Design review of a minibinder against a SecDF P1 head subdomain protein

The target was a SecDF P1 head subdomain domain-containing protein from Alphaproteobacteria.

Target sequence: MRRLFGGVAVALAAASPLTAPAAAEPVWLEVSQAISGTDQRSGQAVVNFILTTAGREVFARFTAAHVGRRIDIRVDGKTWLRPVIQEPVNGGIGQIPVPTVEAGRVLARRLATEGARLEVEAVE

Starting binder sequence: SKSKRFVYMQYDPSKGTVLLLVALGKDDSRTWHIPYKGEETKKEVIKILKKVRKEVEDEEFKEVLQEVIEKVKKVKNRKDYNNVKGEVVN

In silico complex, binder last:
Amino acid sequence: MRRLFGGVAVALAAASPLTAPAAAEPVWLEVSQAISGTDQRSGQAVVNFILTTAGREVFARFTAAHVGRRIDIRVDGKTWLRPVIQEPVNGGIGQIPVPTVEAGRVLARRLATEGARLEVEAVE
Amino acid sequence: SKSKRFVYMQYDPSKGTVLLLVALGKDDSRTWHIPYKGEETKKEVIKILKKVRKEVEDEEFKEVLQEVIEKVKKVKNRKDYNNVKGEVVN
């Protein structure tokens, strides 16, 4: 009955001075629609996505929690952009710049497919 | 899908702009970022929508664009843009 040397439970209590959130786990955003196109001001090829009501709520909470921080926006684990969040985003529409119209068509079709993972995560 | 003809909007507080998204077909969408300046923004949005309406050939989508224009006329504050949308049914 010597688990008490393992009773470094004392060390456990002493070793947790400030518990930061342990994992910045990715947050999945549920997509309603995605469509390739162009931004009329810049001419940039883009994918426009529209979140579901649930995805919109999640992203609004995520952006509100991370104002001033850089975030990583990924599709199926691949990073597409790392914007700095300047204010909460409540509208549920986003844009992903893409290198070509064809890349945009492929990404938009993937985002519209059930099972696709549009994820956001704070960097740092 | 035929629902790929739609108009959606949102106010983007990070840029202080209205995002106007027009989907013209399966792989054809266009976006504008219009600085929010109260009634001036409303006029600019309507100007863009009228230009798009003139350019499209699809009578069903022309009707949707006109309905959206009428909704924009009723916008009272910047958050109202988040609720302005129209789409071709089916």

All structures and effects described here were predicted by computation, and none was confirmed by experiment.

Candidate 1. S14->A/K26->F/I34->L was computed to be unfavorable. Binder loop residue S14 had rested against target Q86, which alanine only grazed. F26 removed a positive charge near target R109 but hardly reached target I35, and position 34 stayed off the interface. The weaker loop contact may have contributed to the loss.

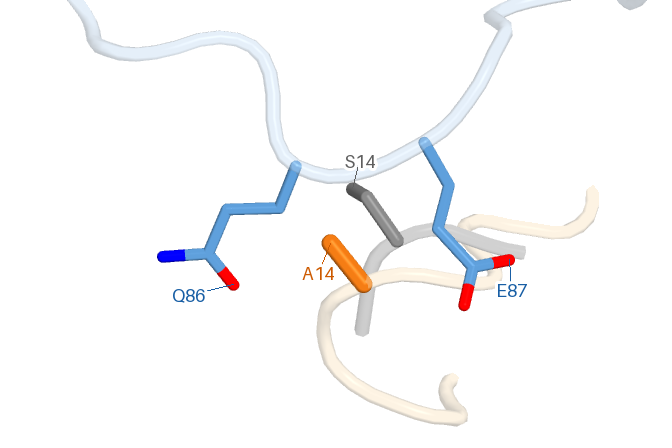
S14->A beside target Q86 and E87, with the old side chain in gray, the new one in orange and target residues in blue. Here and below, any dashes link polar atoms that lie close in one sampled model; the text follows the consensus of the predictions, so the two can differ.

Candidate 2. F6->M/L21->I/W32->Y was expected to reduce affinity. In the binder's first strand, M6 traded target Q33 for I35. In the second, I21 traded target I50 for I93, while Y32 met target Q40 as tryptophan had. Binder S29 also lost its contacts with target I35 and N48, suggesting that the reshaped hydrophobic side chains disturbed the neighboring strand.

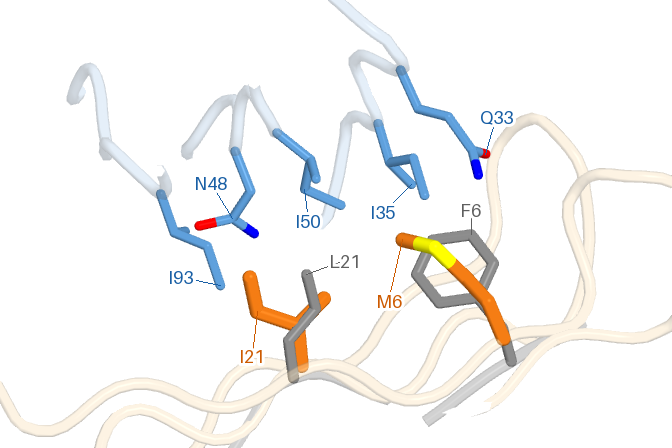
F6->M/L21->I with target Q33, I35, N48, I50 and I93.

Candidate 3. D27->Q/S29->I/E87->K was computed to be strongly unfavorable. No reliable binding arrangement emerged. In the parent sequence, D27 formed salt bridges with target R105 and R109, and S29, in the third strand, paired with the backbone of target S36 and T38 and hydrogen-bonded to target N48. The binder's own E87 was peripheral. A branched isoleucine may have crowded the strand pairing, though its effect was not isolated.

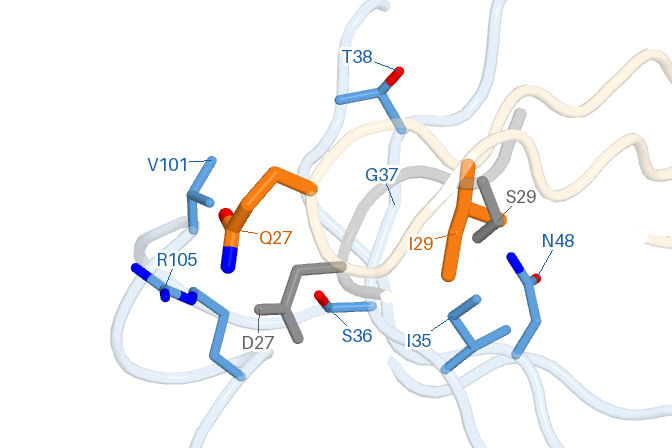
S29->I/D27->Q laid onto the parent's pose, near target I35, S36, T38, N48 and R105.

Candidate 4. F6->L/T31->K/N82->Y left predicted affinity about the same. K31 kept the backbone pairing with target T38 and Q40, but exchanged hydrogen bonds to target D39 and Q95 for contact with target N48, I93 and Q95. L6 and Y82 made only glancing contacts. Position 31 thus appeared able to take a longer side chain while the pairing held.

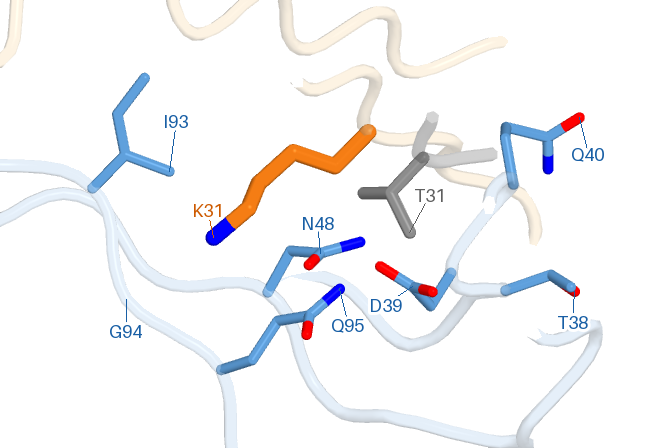
T31->K among target T38, D39, Q40, N48, I93 and Q95.

Candidate 5. Q10->L/R30->N was expected to reduce affinity sharply. First-strand Q10 had lain against target G91 and I93 and hydrogen-bonded to the backbone of target G92 and I93. Leucine kept only the I93 contact. N30 gained a hydrogen bond to target Q40, but the binder shifted, and its L19 and L21 left target I93 and I50, respectively. Leucine may have covered the glycine-rich loop poorly.

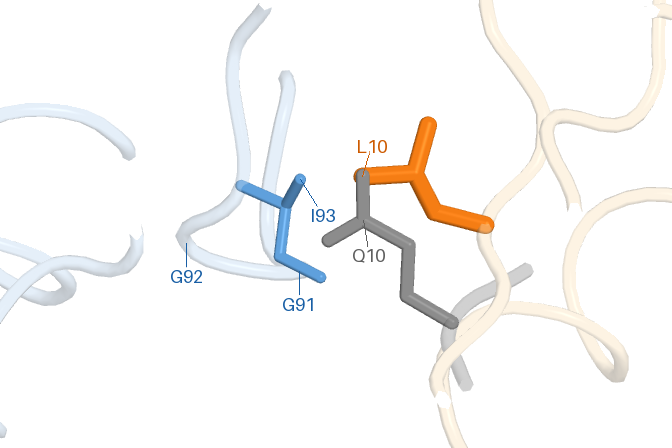
Q10->L next to target G91, G92 and I93.

Candidate 6. F6->Y/Y8->R was computed to be favorable, and it became the parent sequence. Y6 lay against target Q33 and I50 as phenylalanine had. R8 retained contact with target I50, but gave up a hydrogen bond to target Q33 and brought a positive charge near target R56. These contacts did not explain the gain.

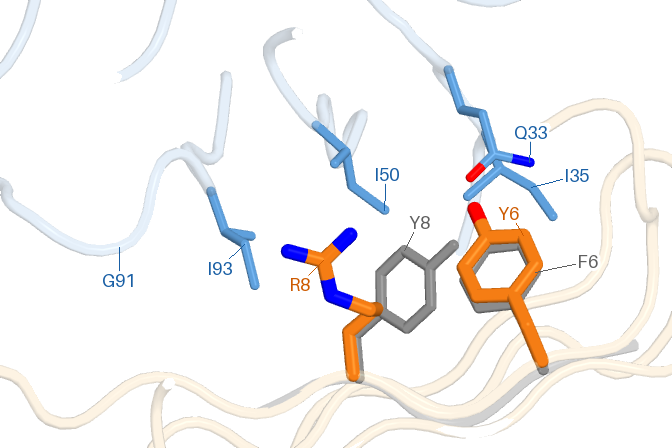
Y8->R/F6->Y near target Q33, I35 and I50.

Candidate 7. For S1->M/P13->K, the computed effect was neutral, and the parent sequence stayed. Position 1 remained away from the target. In the binder's loop, K13 leaned on target E87 and made a backbone hydrogen bond where proline had only brushed it, but no salt bridge formed.

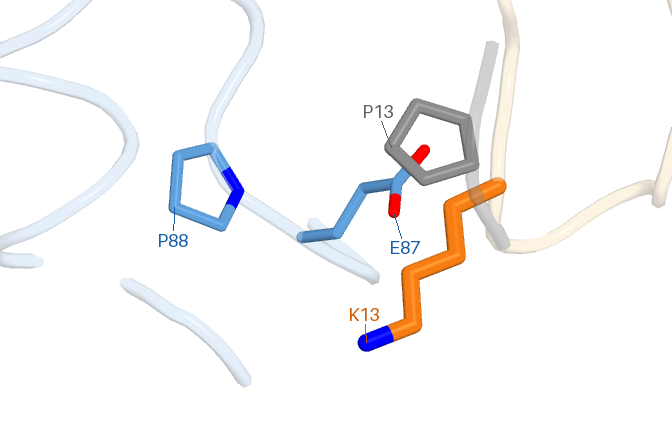
P13->K beside target E87 and P88.

Candidate 8. K2->H/G25->T/D27->S was expected to leave affinity largely unchanged. H2 hydrogen-bonded to the backbone of target S32, and T25 stayed marginal. S27 lost the salt bridge to target R109 but kept its backbone bond to target S36 and its contact with target R105. The acid therefore seemed dispensable, unless the new bond compensated.

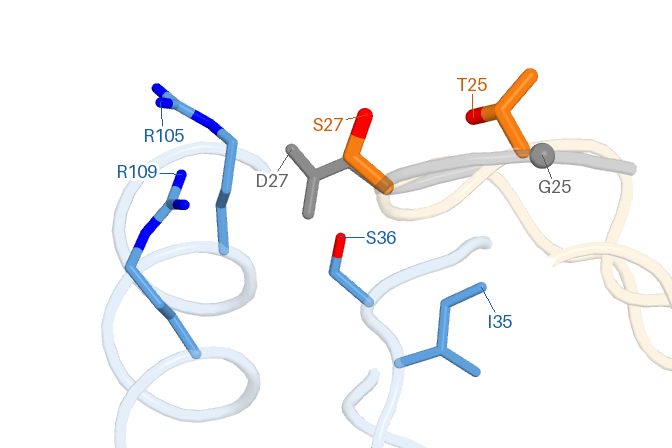
D27->S/G25->T with target I35, S36, R105 and R109.

Candidate 9. K15->E/D27->E/T31->S was expected to enhance affinity, and all three swaps were carried forward. Loop residue E15 replaced a backbone bond to target E87 with a salt bridge to target R41, which binder H33 now also touched. E27 and S31 reproduced their predecessors' contacts. The new charge pair was a plausible contributor, but was not tested alone.

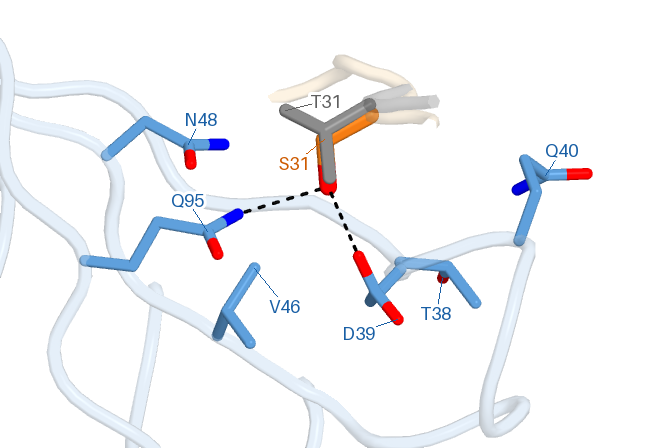
T31->S among target T38, D39, Q40 and Q95.

Candidate 10. E27->D/S31->T was computed to make little difference and was not retained. D27 still paired with target R109, though it lost the backbone bond to target S36. T31 made the same bonds as serine. Either acid and either small hydroxyl residue appeared to serve.

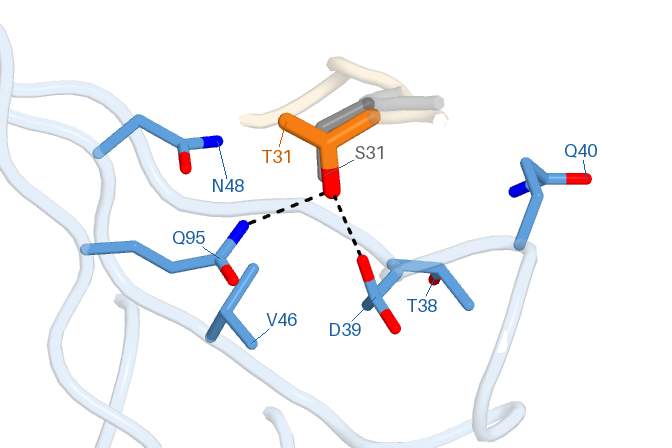
S31->T among target T38, D39, Q40 and Q95.

Candidate 11. A large reduction in affinity was expected from K2->R/A23->I/G25->F. R2 lost the hydrogen bond to target S32, and binder S3 lost its backbone bond to target Q33. I23 pressed more fully on target I35, while F25 hardly reached it. The binder's E15 and E27 also let go of target R41 and R105, respectively, so added bulk near I35 may have unsettled the wider interface.

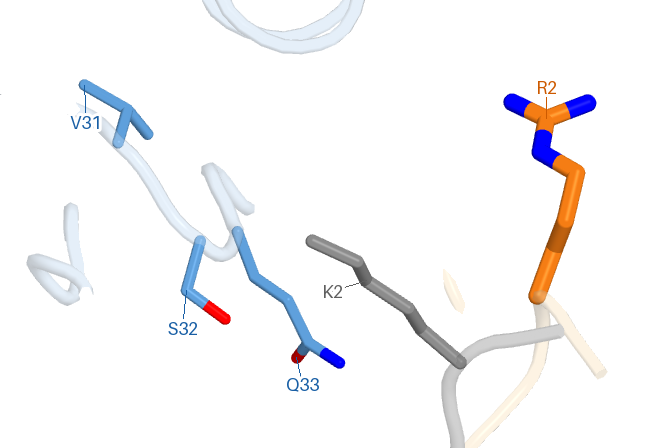
K2->R near target V31, S32 and Q33.

Candidate 12. D28->L/S29->Y was computed to be highly unfavorable. L28 lost what little contact aspartate had made. Y29 still touched target I35 and reached target Q33, but the pairing with target S36 and T38 and the bond to target N48 disappeared as the binder shifted. The ring was probably too large for serine's site.

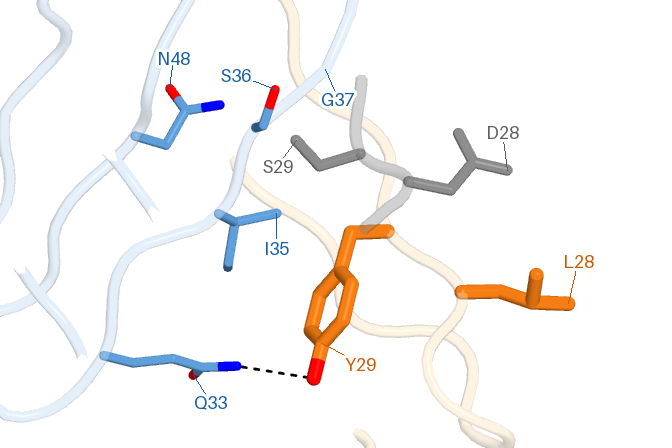
S29->Y/D28->L with target Q33, I35, S36 and N48.

Candidate 13. E15->K/D28->E brought no appreciable change in expected affinity, so the parent sequence stood. K15 lost the salt bridge to target R41, and E28 only skimmed target I35 and S36, like aspartate. This argued against that bridge alone explaining the gain in candidate 9.

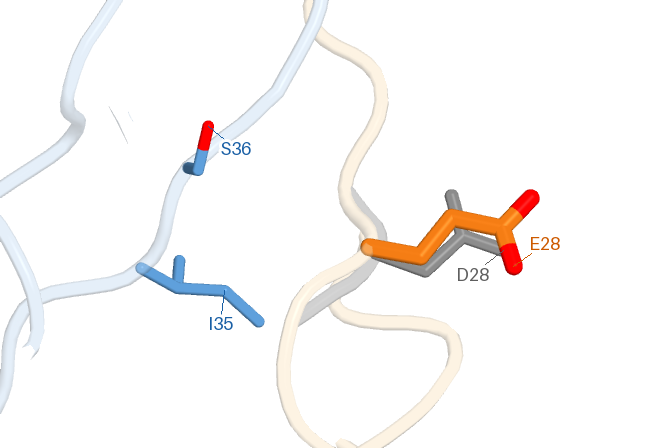
D28->E beside target I35 and S36.

Candidate 14. P13->A/G25->P was computed to be favorable and became the new parent sequence. A13 formed a backbone hydrogen bond with target E87. P25 made no lasting contact, but nearby, binder A23 settled against target I35, S29 gained a bond to target G37, and E27 moved its backbone bond from target S36 to R105. Two bonds from the binder's N-terminus were lost. Proline may have helped by shaping the loop before the third strand.

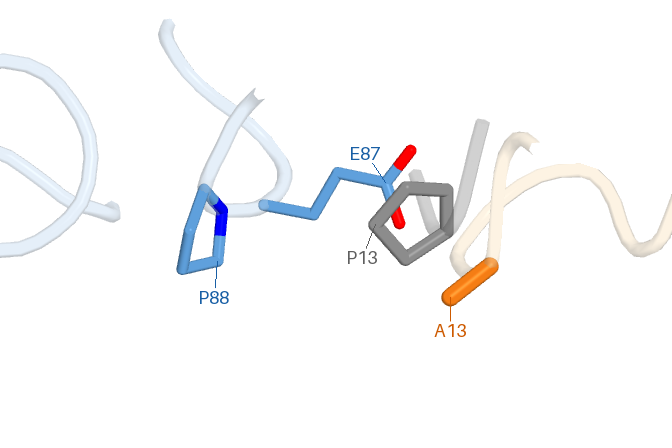
P13->A beside target E87 and P88.

Candidate 15. Q10->F/A13->P was computed to be roughly neutral and was not adopted. F10 lost glutamine's hydrogen bonds but still covered target G91 and I93, unlike the earlier leucine. P13 gave up the bond to target E87, and binder L21 moved from target I50 to I35. Covering the target's glycine-rich loop seemed to matter more than bonding to it.

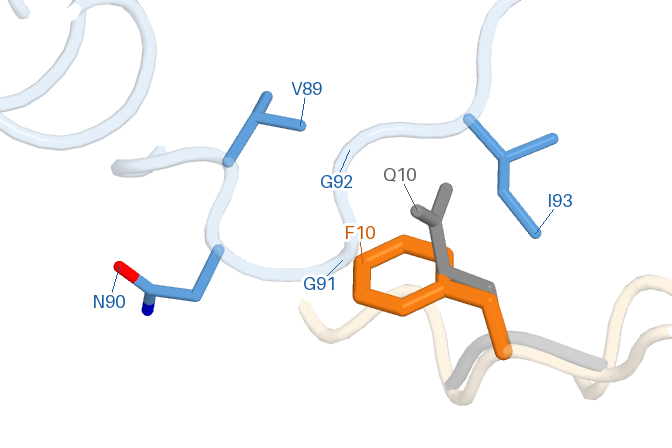
Q10->F against target G91, G92 and I93.

Candidate 16. With A13->K/L21->H, affinity was expected to fall steeply. K13 kept the backbone bond to target E87. H21 hydrogen-bonded to target N48 and touched target I93 and G94, but left target I50. Since lysine had been tolerated at position 13, the likelier cause was a polar ring in this largely hydrophobic patch.

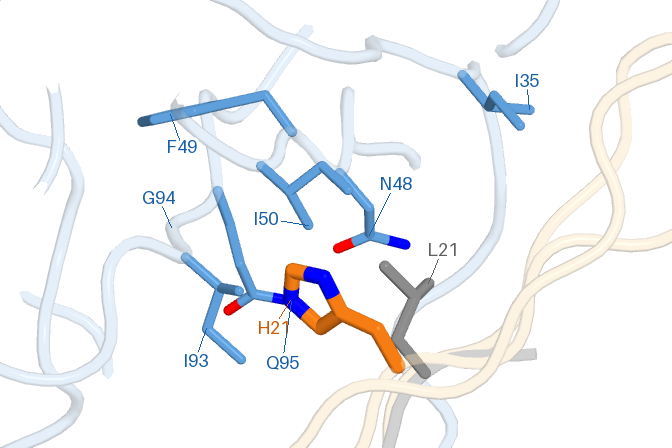
L21->H among target N48, I50, I93 and G94.

Candidate 17. E15->D/S29->D was computed to be very unfavorable. The shorter D15 no longer reached target R41. D29 kept its contact with target I35 and its pairing with target T38, but lost the bonds to target S36, G37 and N48. Losing the R41 bridge had been tolerated before, which pointed to the carboxylate at position 29.

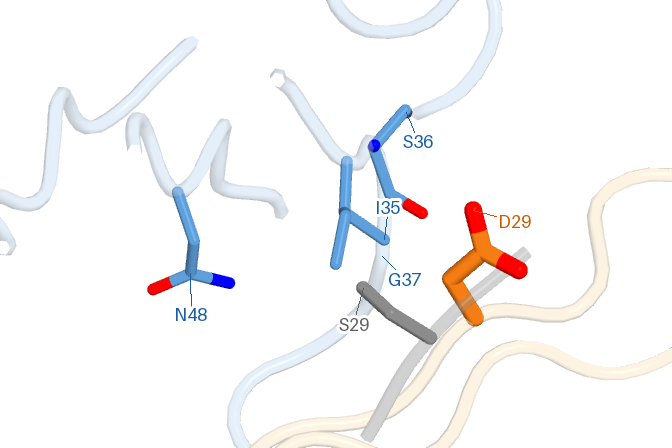
S29->D with target I35, S36, G37 and N48.

Candidate 18. E15->R/S29->T was expected to reduce affinity greatly. R15 lost the bridge to target R41 and only brushed target Q95. T29 preserved the backbone pairing but lost serine's additional bonds to target S36, G37 and N48. Binder L19, L21 and A23 also lost hydrophobic contacts. Even one extra methyl group may have been too much, although R15 could have contributed.

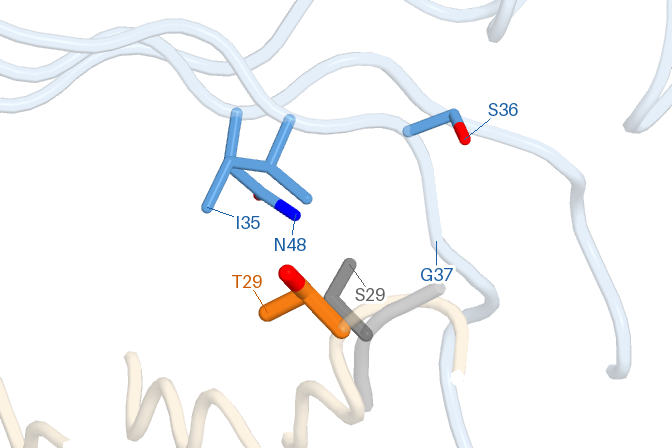
S29->T with target I35, S36, G37 and N48.

Candidate 19. S29->N/S31->R was computed to be unfavorable. N29 kept its contact with target I35 and one bond to the backbone of target S36. R31 hydrogen-bonded to target N48 instead of D39 and Q95. Both positions lost their backbone pairing with the target, which probably outweighed a new salt bridge between binder E27 and target R105.

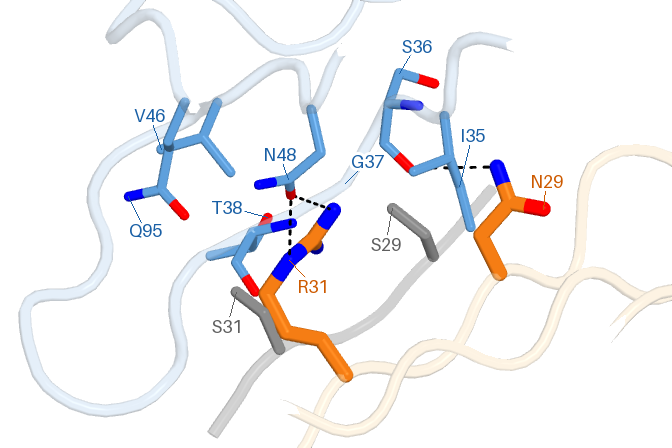
S31->R/S29->N with target I35, S36, T38, N48 and Q95.

Candidate 14 was the best design overall, carrying F6->Y/Y8->R/P13->A/K15->E/G25->P/D27->E/T31->S. Its interface was predicted with confidence, and it was expected to have much higher affinity than the starting binder.

Final binder sequence: SKSKRYVRMQYDASEGTVLLLVALPKEDSRSWHIPYKGEETKKEVIKILKKVRKEVEDEEFKEVLQEVIEKVKKVKNRKDYNNVKGEVVN

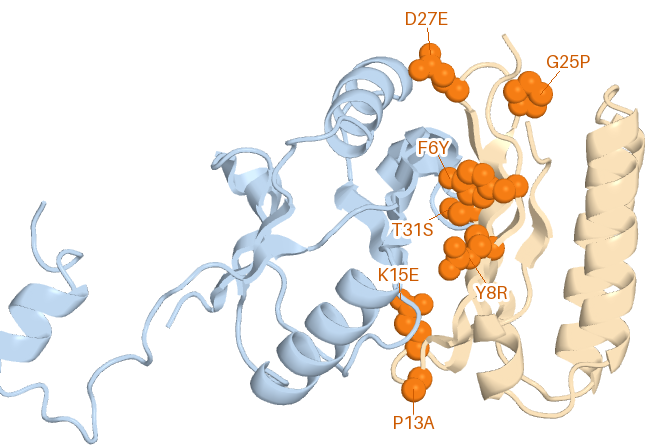
The final complex, with the target in pale blue, the binder in pale orange and side chains that differ from the start as orange spheres.

The predictions favored a binder whose third strand paired with target S36, T38 and Q40. Serine at binder position 29, bonded to target N48, was the clearest preference: every candidate that replaced it fared worse, though each carried other swaps. Serine or threonine at position 31, together with H33, supplied hydrogen bonds to target D39 and Q95.

Beside that strand, the predictions favored hydrophobic cover of target I35, I50 and I93 by binder L19, L21, a small A23 and an aromatic residue at position 6, although leucine was tolerated at that last position. Glutamine or phenylalanine at position 10 suited target G91 and I93. Binder R8 and P25 each arrived in a favorable pair of swaps, without separate evidence of benefit. Acids at positions 15 and 27 complemented target R41 and R109, but each appeared replaceable.

The changes to avoid, as inferred from combined swaps, were anything larger than serine at position 29, histidine or isoleucine at 21, added bulk at 23 and 25 together, and leucine at 10 combined with asparagine at 30.